# Designing a minibinder for a sugar phosphate isomerase from Bacilli

Target sequence: MKIAVIQASTQISKNELIFEETKRAVARHGYEVLNFGVTVEESELSYIQVSIAVGLLLNSGAVDFVVTGCSSGVGMSIACNTLPNVISGYLPTPTDAFLFGRINNGNCASLPLGLNFGWAGELNLRFTLEKLFEEPFNTGYPEESAERKKRDAELFKAIKSFSHHGIVEILSQLDGAVINPVLQKQDLVEFLLRNGTNTDISNYLIEQTKHLNYGR

Starting minibinder: SEAEELKKADPNSAENHVALVDYYAEEGDDEKLAEAAADYFDTFGDEGDAQKVLRAQMVSYMRTGDEDQLMATAERYAEVTGDDSFAELLN

Computed backbone of the complex, before any changes:
Amino acid sequence: MKIAVIQASTQISKNELIFEETKRAVARHGYEVLNFGVTVEESELSYIQVSIAVGLLLNSGAVDFVVTGCSSGVGMSIACNTLPNVISGYLPTPTDAFLFGRINNGNCASLPLGLNFGWAGELNLRFTLEKLFEEPFNTGYPEESAERKKRDAELFKAIKSFSHHGIVEILSQLDGAVINPVLQKQDLVEFLLRNGTNTDISNYLIEQTKHLNYGR
Amino acid sequence: SEAEELKKADPNSAENHVALVDYYAEEGDDEKLAEAAADYFDTFGDEGDAQKVLRAQMVSYMRTGDEDQLMATAERYAEVTGDDSFAELLN
Repeated sequence: MKIAVIQASTQISKNELIFEETKRAVARHGYEVLNFGVTVEESELSYIQVSIAVGLLLNSGAVDFVVTGCSSGVGMSIACNTLPNVISGYLPTPTDAFLFGRINNGNCASLPLGLNFGWAGELNLRFTLEKLFEEPFNTGYPEESAERKKRDAELFKAIKSFSHHGIVEILSQLDGAVINPVLQKQDLVEFLLRNGTNTDISNYLIEQTKHLNYGR
Repeated sequence: SEAEELKKADPNSAENHVALVDYYAEEGDDEKLAEAAADYFDTFGDEGDAQKVLRAQMVSYMRTGDEDQLMATAERYAEVTGDDSFAELLN
């Protein structure tokens, strides 16, 4: 499993913590964890623009899961869920994370990185990420309802597949002022071009970036 | 780096070669990427994960502005994978 870390600009100070705790949580599984920031140089990116990066990462097939968040975690979760093939959970506690992994079988975790992040907030974050990845996804809970929960998760995925426009169509309708700062995130675009399996996304990225003064 | 040590320890591992190409791609080291890519093709030809190496080369040529090599690499990618979408777009 490949996991990307990318949080909203309001919580740049938490980036290294999220990255290290995600690596710690998945170390025994041997999952790869990649850090996309955002960084202080990218502080202009809005949470909407970060959610577009999440959508590109997941729709490209370059990663399997995204750990994200904002100050409350709520706005980022909502924004991510507006995109196709993204199933984001707002995960404020270890119990929320456990249930999300077993029942909802999502591909994006939105963490509250400011709200209620007082003394020992890093322990809550640690336990949340531990419980998210501790056991296999999509096993259902409780055991006596597990098969019904799996069917519900499958139905949700089916509904989502025909309730959204394709991601390239969505991005093509956005104002350049919204999408261009995302496309200028060089580490993201280069990673997607090297590792993506969605030809529509790769072609979109090449077309949009061949006219930028990129890497000169 | 760990990627360099792993490839040195097992130079017949296609995975170790790809990991080294990825390392240089992330570093933006186009010269060492080119050397690692050439070493992959000399060792494995177009077998295994050759398509991943070709994609890293295309990104490198986009970064450096080498349009002739970018087009040649996209055509080779089409030959290896059967996917000509990059070559068509760049034409």

All structures and changes in binding described here are predicted, not measured.

## 1. Design L89I

Q: Is the L89I design predicted to gain or lose affinity relative to the starting binder?

A: It gains predicted affinity and becomes the parent. In binder helix 6, Leu89 rests against the target's Asn203, Ile206 and Glu207. Isoleucine keeps the last two and makes a backbone hydrogen bond to target Lys210, while binder Arg55 loses its bond to target Ser202. The branched side chain may fit this helical surface better.

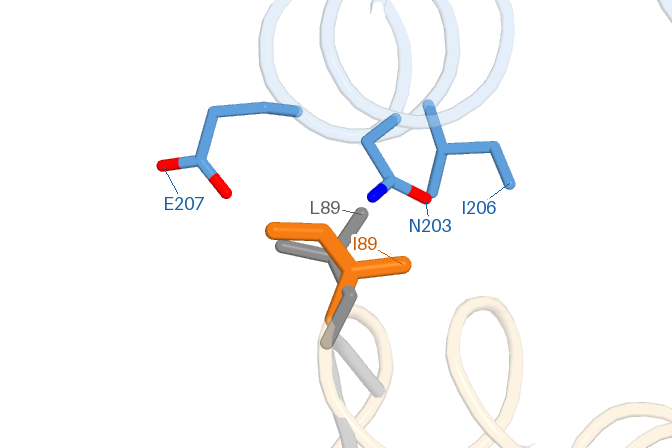
L89I beside target Asn203, Ile206 and Glu207, with the old side chain gray, the new one orange and target residues blue. Each close-up shows one of several predicted models, with close polar atoms joined by dashes; the text counts only contacts that most of the models share.

## 2. Design D22E, F41L, I89F

Q: Would D22E, F41L and I89F together be expected to mature affinity?

A: No, they erode predicted affinity, and the parent stays. Neither Glu22 nor Leu41 holds a steady target contact. Phe89 lies against target Asn203, Ile206 and Glu207 without the Lys210 bond. Binder Leu90 leaves target Ile206, and binder Ser85 meets target Thr199. The ring may unsettle helix 6, but no replacement can be blamed individually.

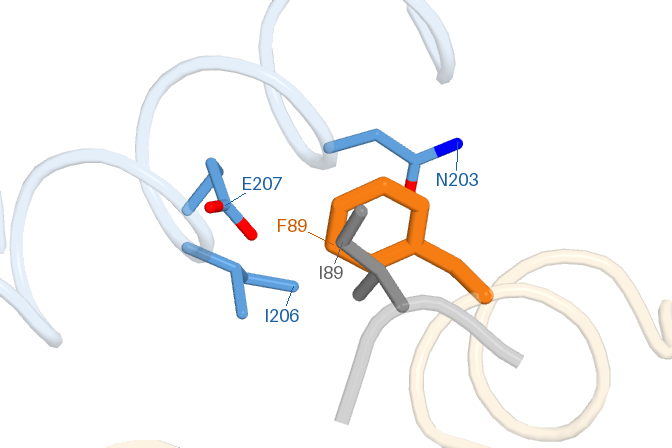
I89F with target Asn203, Ile206 and Glu207.

## 3. Design F86W

Q: Is predicted binding diminished in the F86W design?

A: No, it is enhanced, and this design becomes the parent. Phe86, in binder helix 6, contacts target Ser202 and Ile206, whereas tryptophan spans Leu193 and Ile206. The larger ring probably covers this hydrophobic patch more fully.

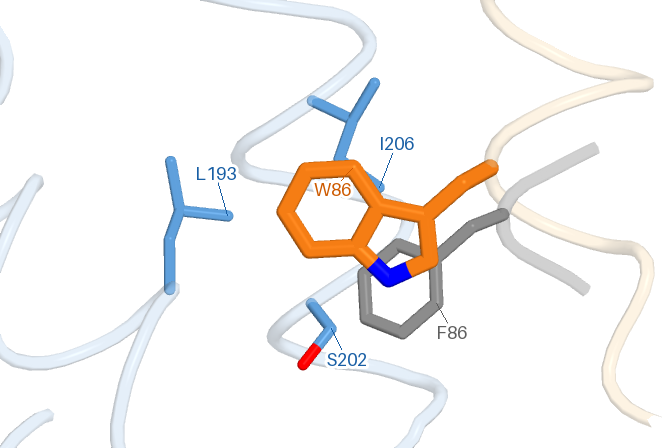
F86W with target Leu193, Ser202 and Ile206.

## 4. Design S85E

Q: Does S85E gain or lose predicted affinity against the parent?

A: It loses predicted affinity and is dropped. Serine and glutamate at this helix 6 position both only graze target Asn203. Binder Trp86 even adds packing against target Ser202 and a hydrogen bond to Asn203, so the contacts do not explain the loss.

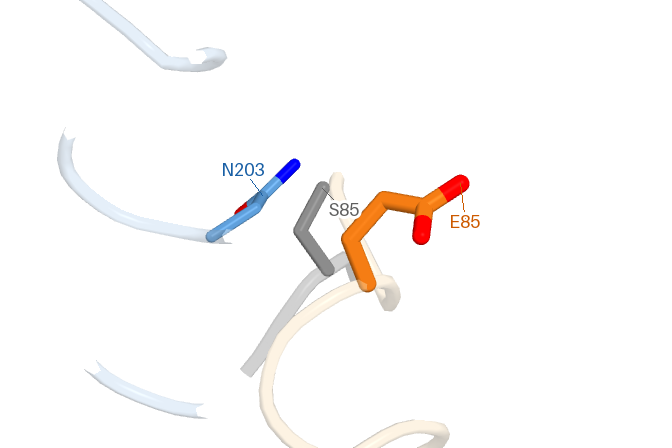
S85E near target Asn203.

## 5. Design D22E, E26R, E47G

Q: Would combining D22E, E26R and E47G count as affinity maturation in the model?

A: Yes, predicted affinity matures, and all three replacements enter the parent. In binder helix 2, Asp22 hardly reaches target Arg194, but the longer Glu22 forms a salt bridge with it and a hydrogen bond to Asn195. Binder Glu26 sits near the like-charged target Glu32. Arg26 instead leans on target Leu34 and bonds to the Asn35 backbone, though it lies near the positive Arg194.

Binder loop position 47 has no lasting target contact either way, and binder Ala56 now meets Arg194. Credit cannot be divided, and Glu22 makes no such bridge in design 2, so its setting seems to matter.

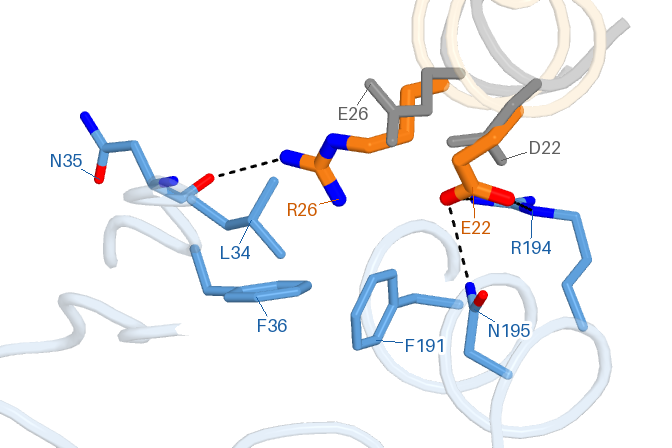
E26R and D22E with target Leu34, Asn35, Arg194 and Asn195.

## 6. Design R55F

Q: Does R55F diminish modelled binding?

A: Yes, predicted binding is greatly diminished, and the parent stays. Arg55, in binder helix 4, lies along target Arg194 and hydrogen-bonds to the backbone of Leu193, Arg194 and Gly196. With phenylalanine, the binder has no reliable placement. Arginine probably anchors it on carbonyls where the target helix ends, and a phenyl ring cannot donate those bonds.

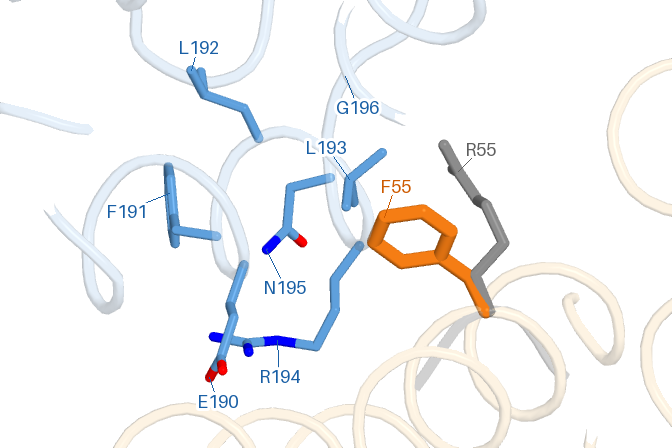
R55F laid onto the parent's pose, with target Leu193, Arg194, Asn195 and Gly196.

## 7. Design R63H

Q: Is R63H expected to gain or lose affinity?

A: Neither: predicted affinity is about level, and the parent is retained. Arg63, in binder helix 4, forms a salt bridge with target Glu190 but sits near the like-charged Arg194. Histidine only brushes target Glu190 and Gly215. Losing an attraction and a repulsion together may roughly cancel out.

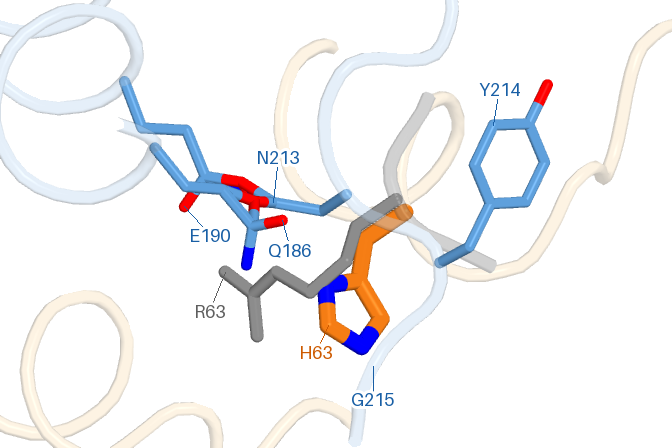
R63H with target Glu190 and Gly215.

## 8. Design A56L

Q: Would A56L be considered affinity-maturing in the predictions?

A: No, it sharply erodes predicted affinity and is discarded. Leucine, like alanine, touches target Arg194 from binder helix 4, and binder Lys52 gains a bond to that residue's backbone. However, binder Glu22 loses its links to target Arg194 and Asn195, and binder Ala25 loses contact with Arg194. The added bulk apparently disturbs the fit around this arginine.

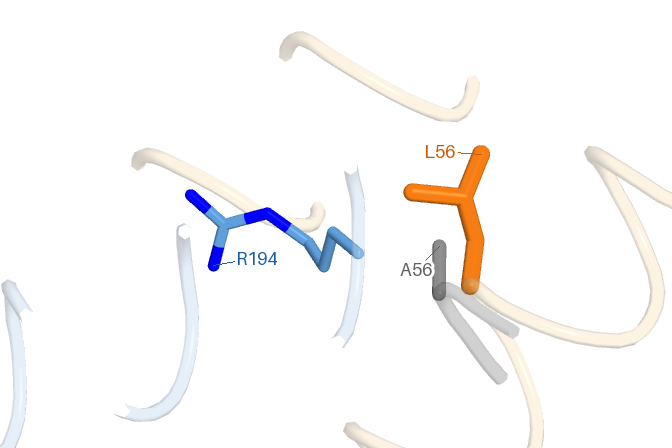
A56L beside target Arg194.

## 9. Design A25G, M62E, L90V

Q: Is computed binding diminished with A25G, M62E and L90V?

A: Yes, predicted binding falls steeply, and the parent stays. In the parent, Ala25 contacts target Arg194, Met62 contacts Thr209, and Leu90 contacts Ile206 and Lys210. The new design has no dependable pose. Trimming two side chains and charging a third may remove too much nonpolar packing, though their effects are not separated here.

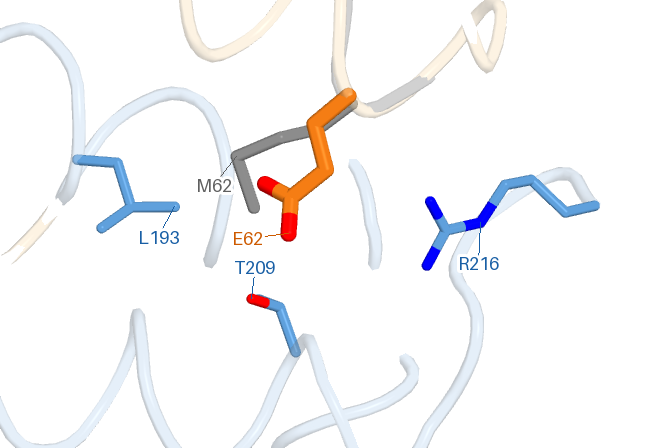
M62E laid onto the parent's pose, with target Leu193, Thr209 and Arg216.

## 10. Design E67P

Q: Does predicted affinity rise or fall with E67P?

A: It does neither to any clear degree, so Glu67 is kept. Neither residue at this position in binder helix 5 steadily contacts the target, which probably explains why even proline is tolerated.

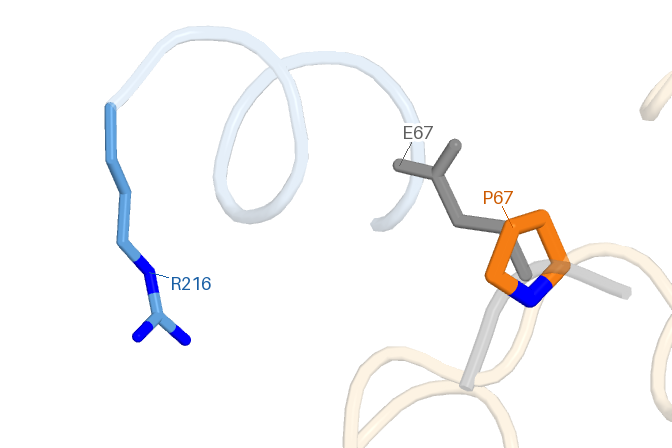
E67P with target Arg216.

## 11. Design R55Y, V59I, E67A

Q: Are R55Y, V59I and E67A together predicted to mature affinity?

A: No, they severely erode predicted affinity and are dropped. No trustworthy pose emerges. In the parent, Arg55 bonds to the target backbone, Val59 nestles against target Glu190, Leu193 and Arg194, and Glu67 has no steady contact. Given design 6, losing arginine is the likeliest cause, but Ile59 is never tested alone.

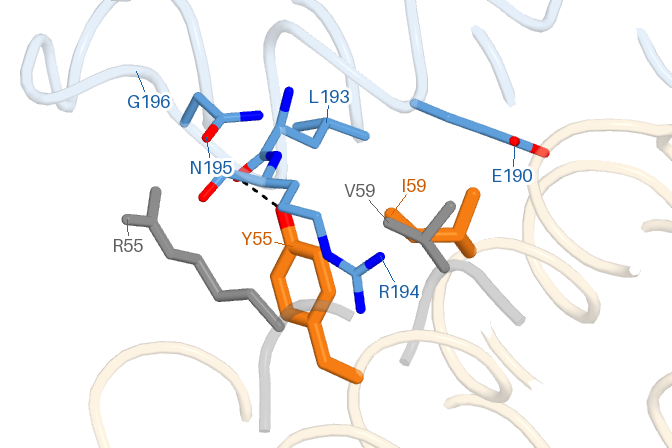
R55Y and V59I with target Glu190, Leu193, Arg194 and Gly196.

## 12. Design A25G

Q: Is predicted binding diminished by A25G alone?

A: No, it is essentially undiminished, and the parent is retained. Ala25, in binder helix 2, rests on target Arg194, while glycine only skims Glu190 and Arg194. Binder Arg55 also loses its bond to the target's Leu193 backbone. The methyl group seems dispensable, suggesting that the loss in design 9 involves M62E, L90V or the combination.

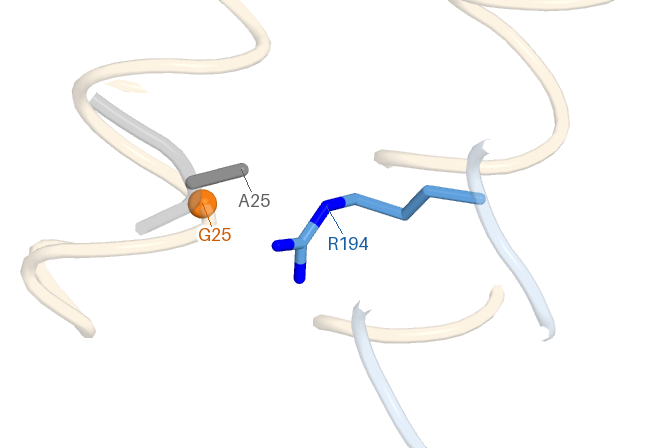
A25G beside target Arg194.

## 13. Design A56Q

Q: Does the A56Q design gain or lose affinity in the model?

A: It loses a great deal of predicted affinity and is discarded. Gln56 keeps alanine's contact with target Arg194 and adds a hydrogen bond to it. Binder Met62 meets target Leu193, and binder Lys52 moves away from the like-charged target Lys2. Yet binder Glu22 again loses its links to target Arg194 and Asn195. Leucine and glutamine share this effect, so size is the probable problem.

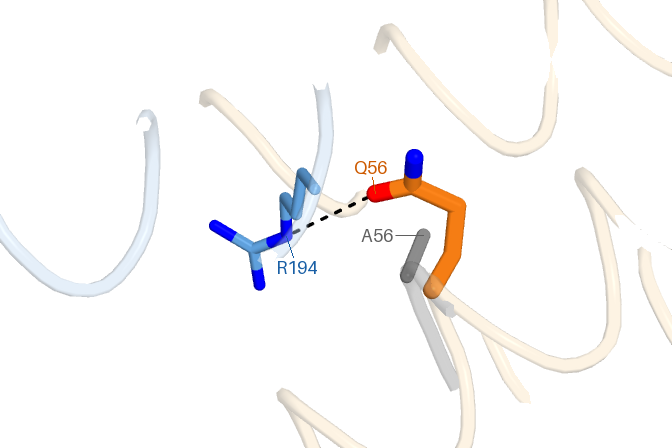
A56Q beside target Arg194.

## 14. Design E22W, A25E, R63N

Q: Would E22W, A25E and R63N be expected to mature affinity?

A: No, predicted affinity erodes badly, and the parent stays. The binder cannot be placed with confidence. Tryptophan cannot reproduce Glu22's salt bridge to target Arg194, glutamate may crowd Ala25's spot against that residue, and asparagine lacks Arg63's charge for pairing with target Glu190. Design 7 makes the last a less likely cause, but none is isolated.

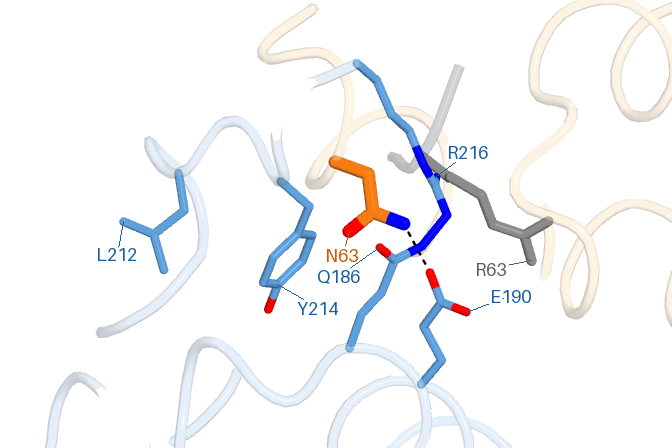
R63N with target Gln186, Glu190 and Tyr214.

## 15. Design R26W

Q: Is modelled binding diminished in the R26W design?

A: No, predicted binding is about the same, and Arg26 is kept. Tryptophan gives up arginine's contacts with target Leu34 and Asn35 and settles against Phe36 and Phe191. Aromatic packing, along with relief of the repulsion from target Arg194, may offset what is lost.

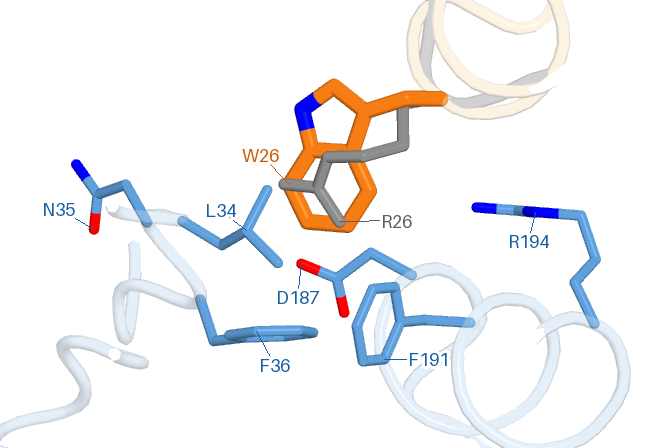
R26W with target Leu34, Asn35, Phe36 and Phe191.

## 16. Design E22D, R26E, I89L

Q: Do E22D, R26E and I89L together bring a predicted gain or loss of affinity?

A: They bring a predicted loss, and the parent stays. All three restore starting residues. Asp22 scarcely reaches target Arg194 and Asn195, while Glu26 bridges to Arg194 but abandons target Leu34 and Asn35. Leu89 loses target Glu207 yet retains the backbone bond to Lys210, so that bond does not require isoleucine. The result agrees with designs 1 and 5 without singling out a replacement.

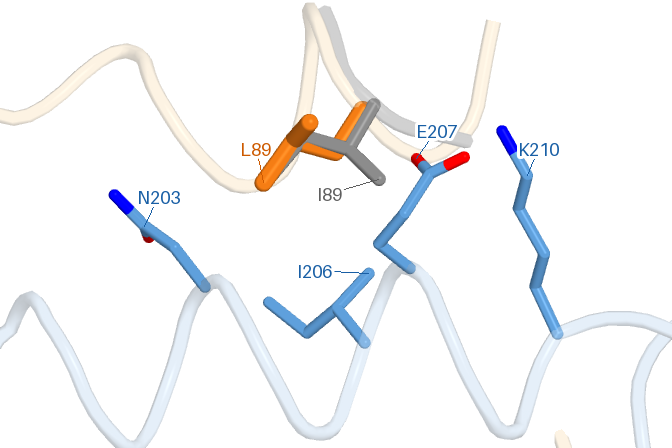
I89L with target Asn203, Ile206, Glu207 and Lys210.

## What the target wants from a binder

The best design overall is design 5, carrying D22E, E26R, E47G, F86W and I89 in place of Leu89 (L89I). Its interface is confidently modelled, and it is predicted to bind far better than the starting binder.

Final sequence: SEAEELKKADPNSAENHVALVEYYAREGDDEKLAEAAADYFDTFGDGGDAQKVLRAQMVSYMRTGDEDQLMATAERYAEVTGDDSWAEILN

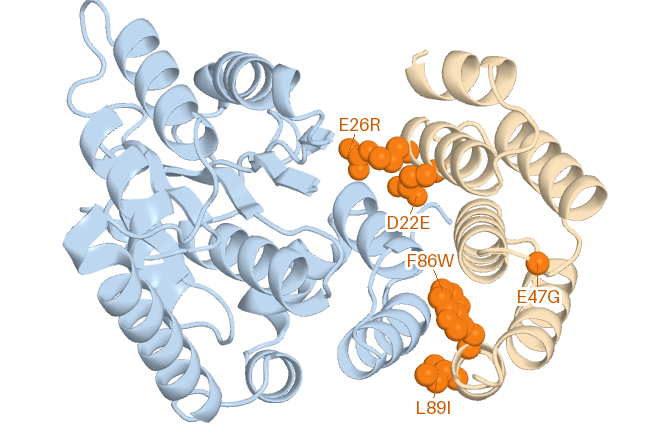
The final complex, with the target pale blue, the binder pale orange and side chains that differ from the start as orange spheres.

The predictions favor a close fit around target Arg194. Binder Arg55 bonds to the nearby backbone, Glu22 supplies a long acidic partner, and the compact Ala25, Ala56 and Val59 pack alongside. They also favor hydrophobic cover near target Ile206, with the large ring of binder Trp86 reaching target Leu193 and the aliphatic Ile89 and Leu90 beside it.

Elsewhere the binder has more freedom: position 26 accepts arginine or tryptophan, 63 arginine or histidine, 25 alanine or glycine, and 67 even proline. The predictions argue against aromatic residues at binder position 55, larger side chains at 56 and glutamate at 85. Changing Met62 and Leu90 together also looks risky, although that evidence comes only from a combined design.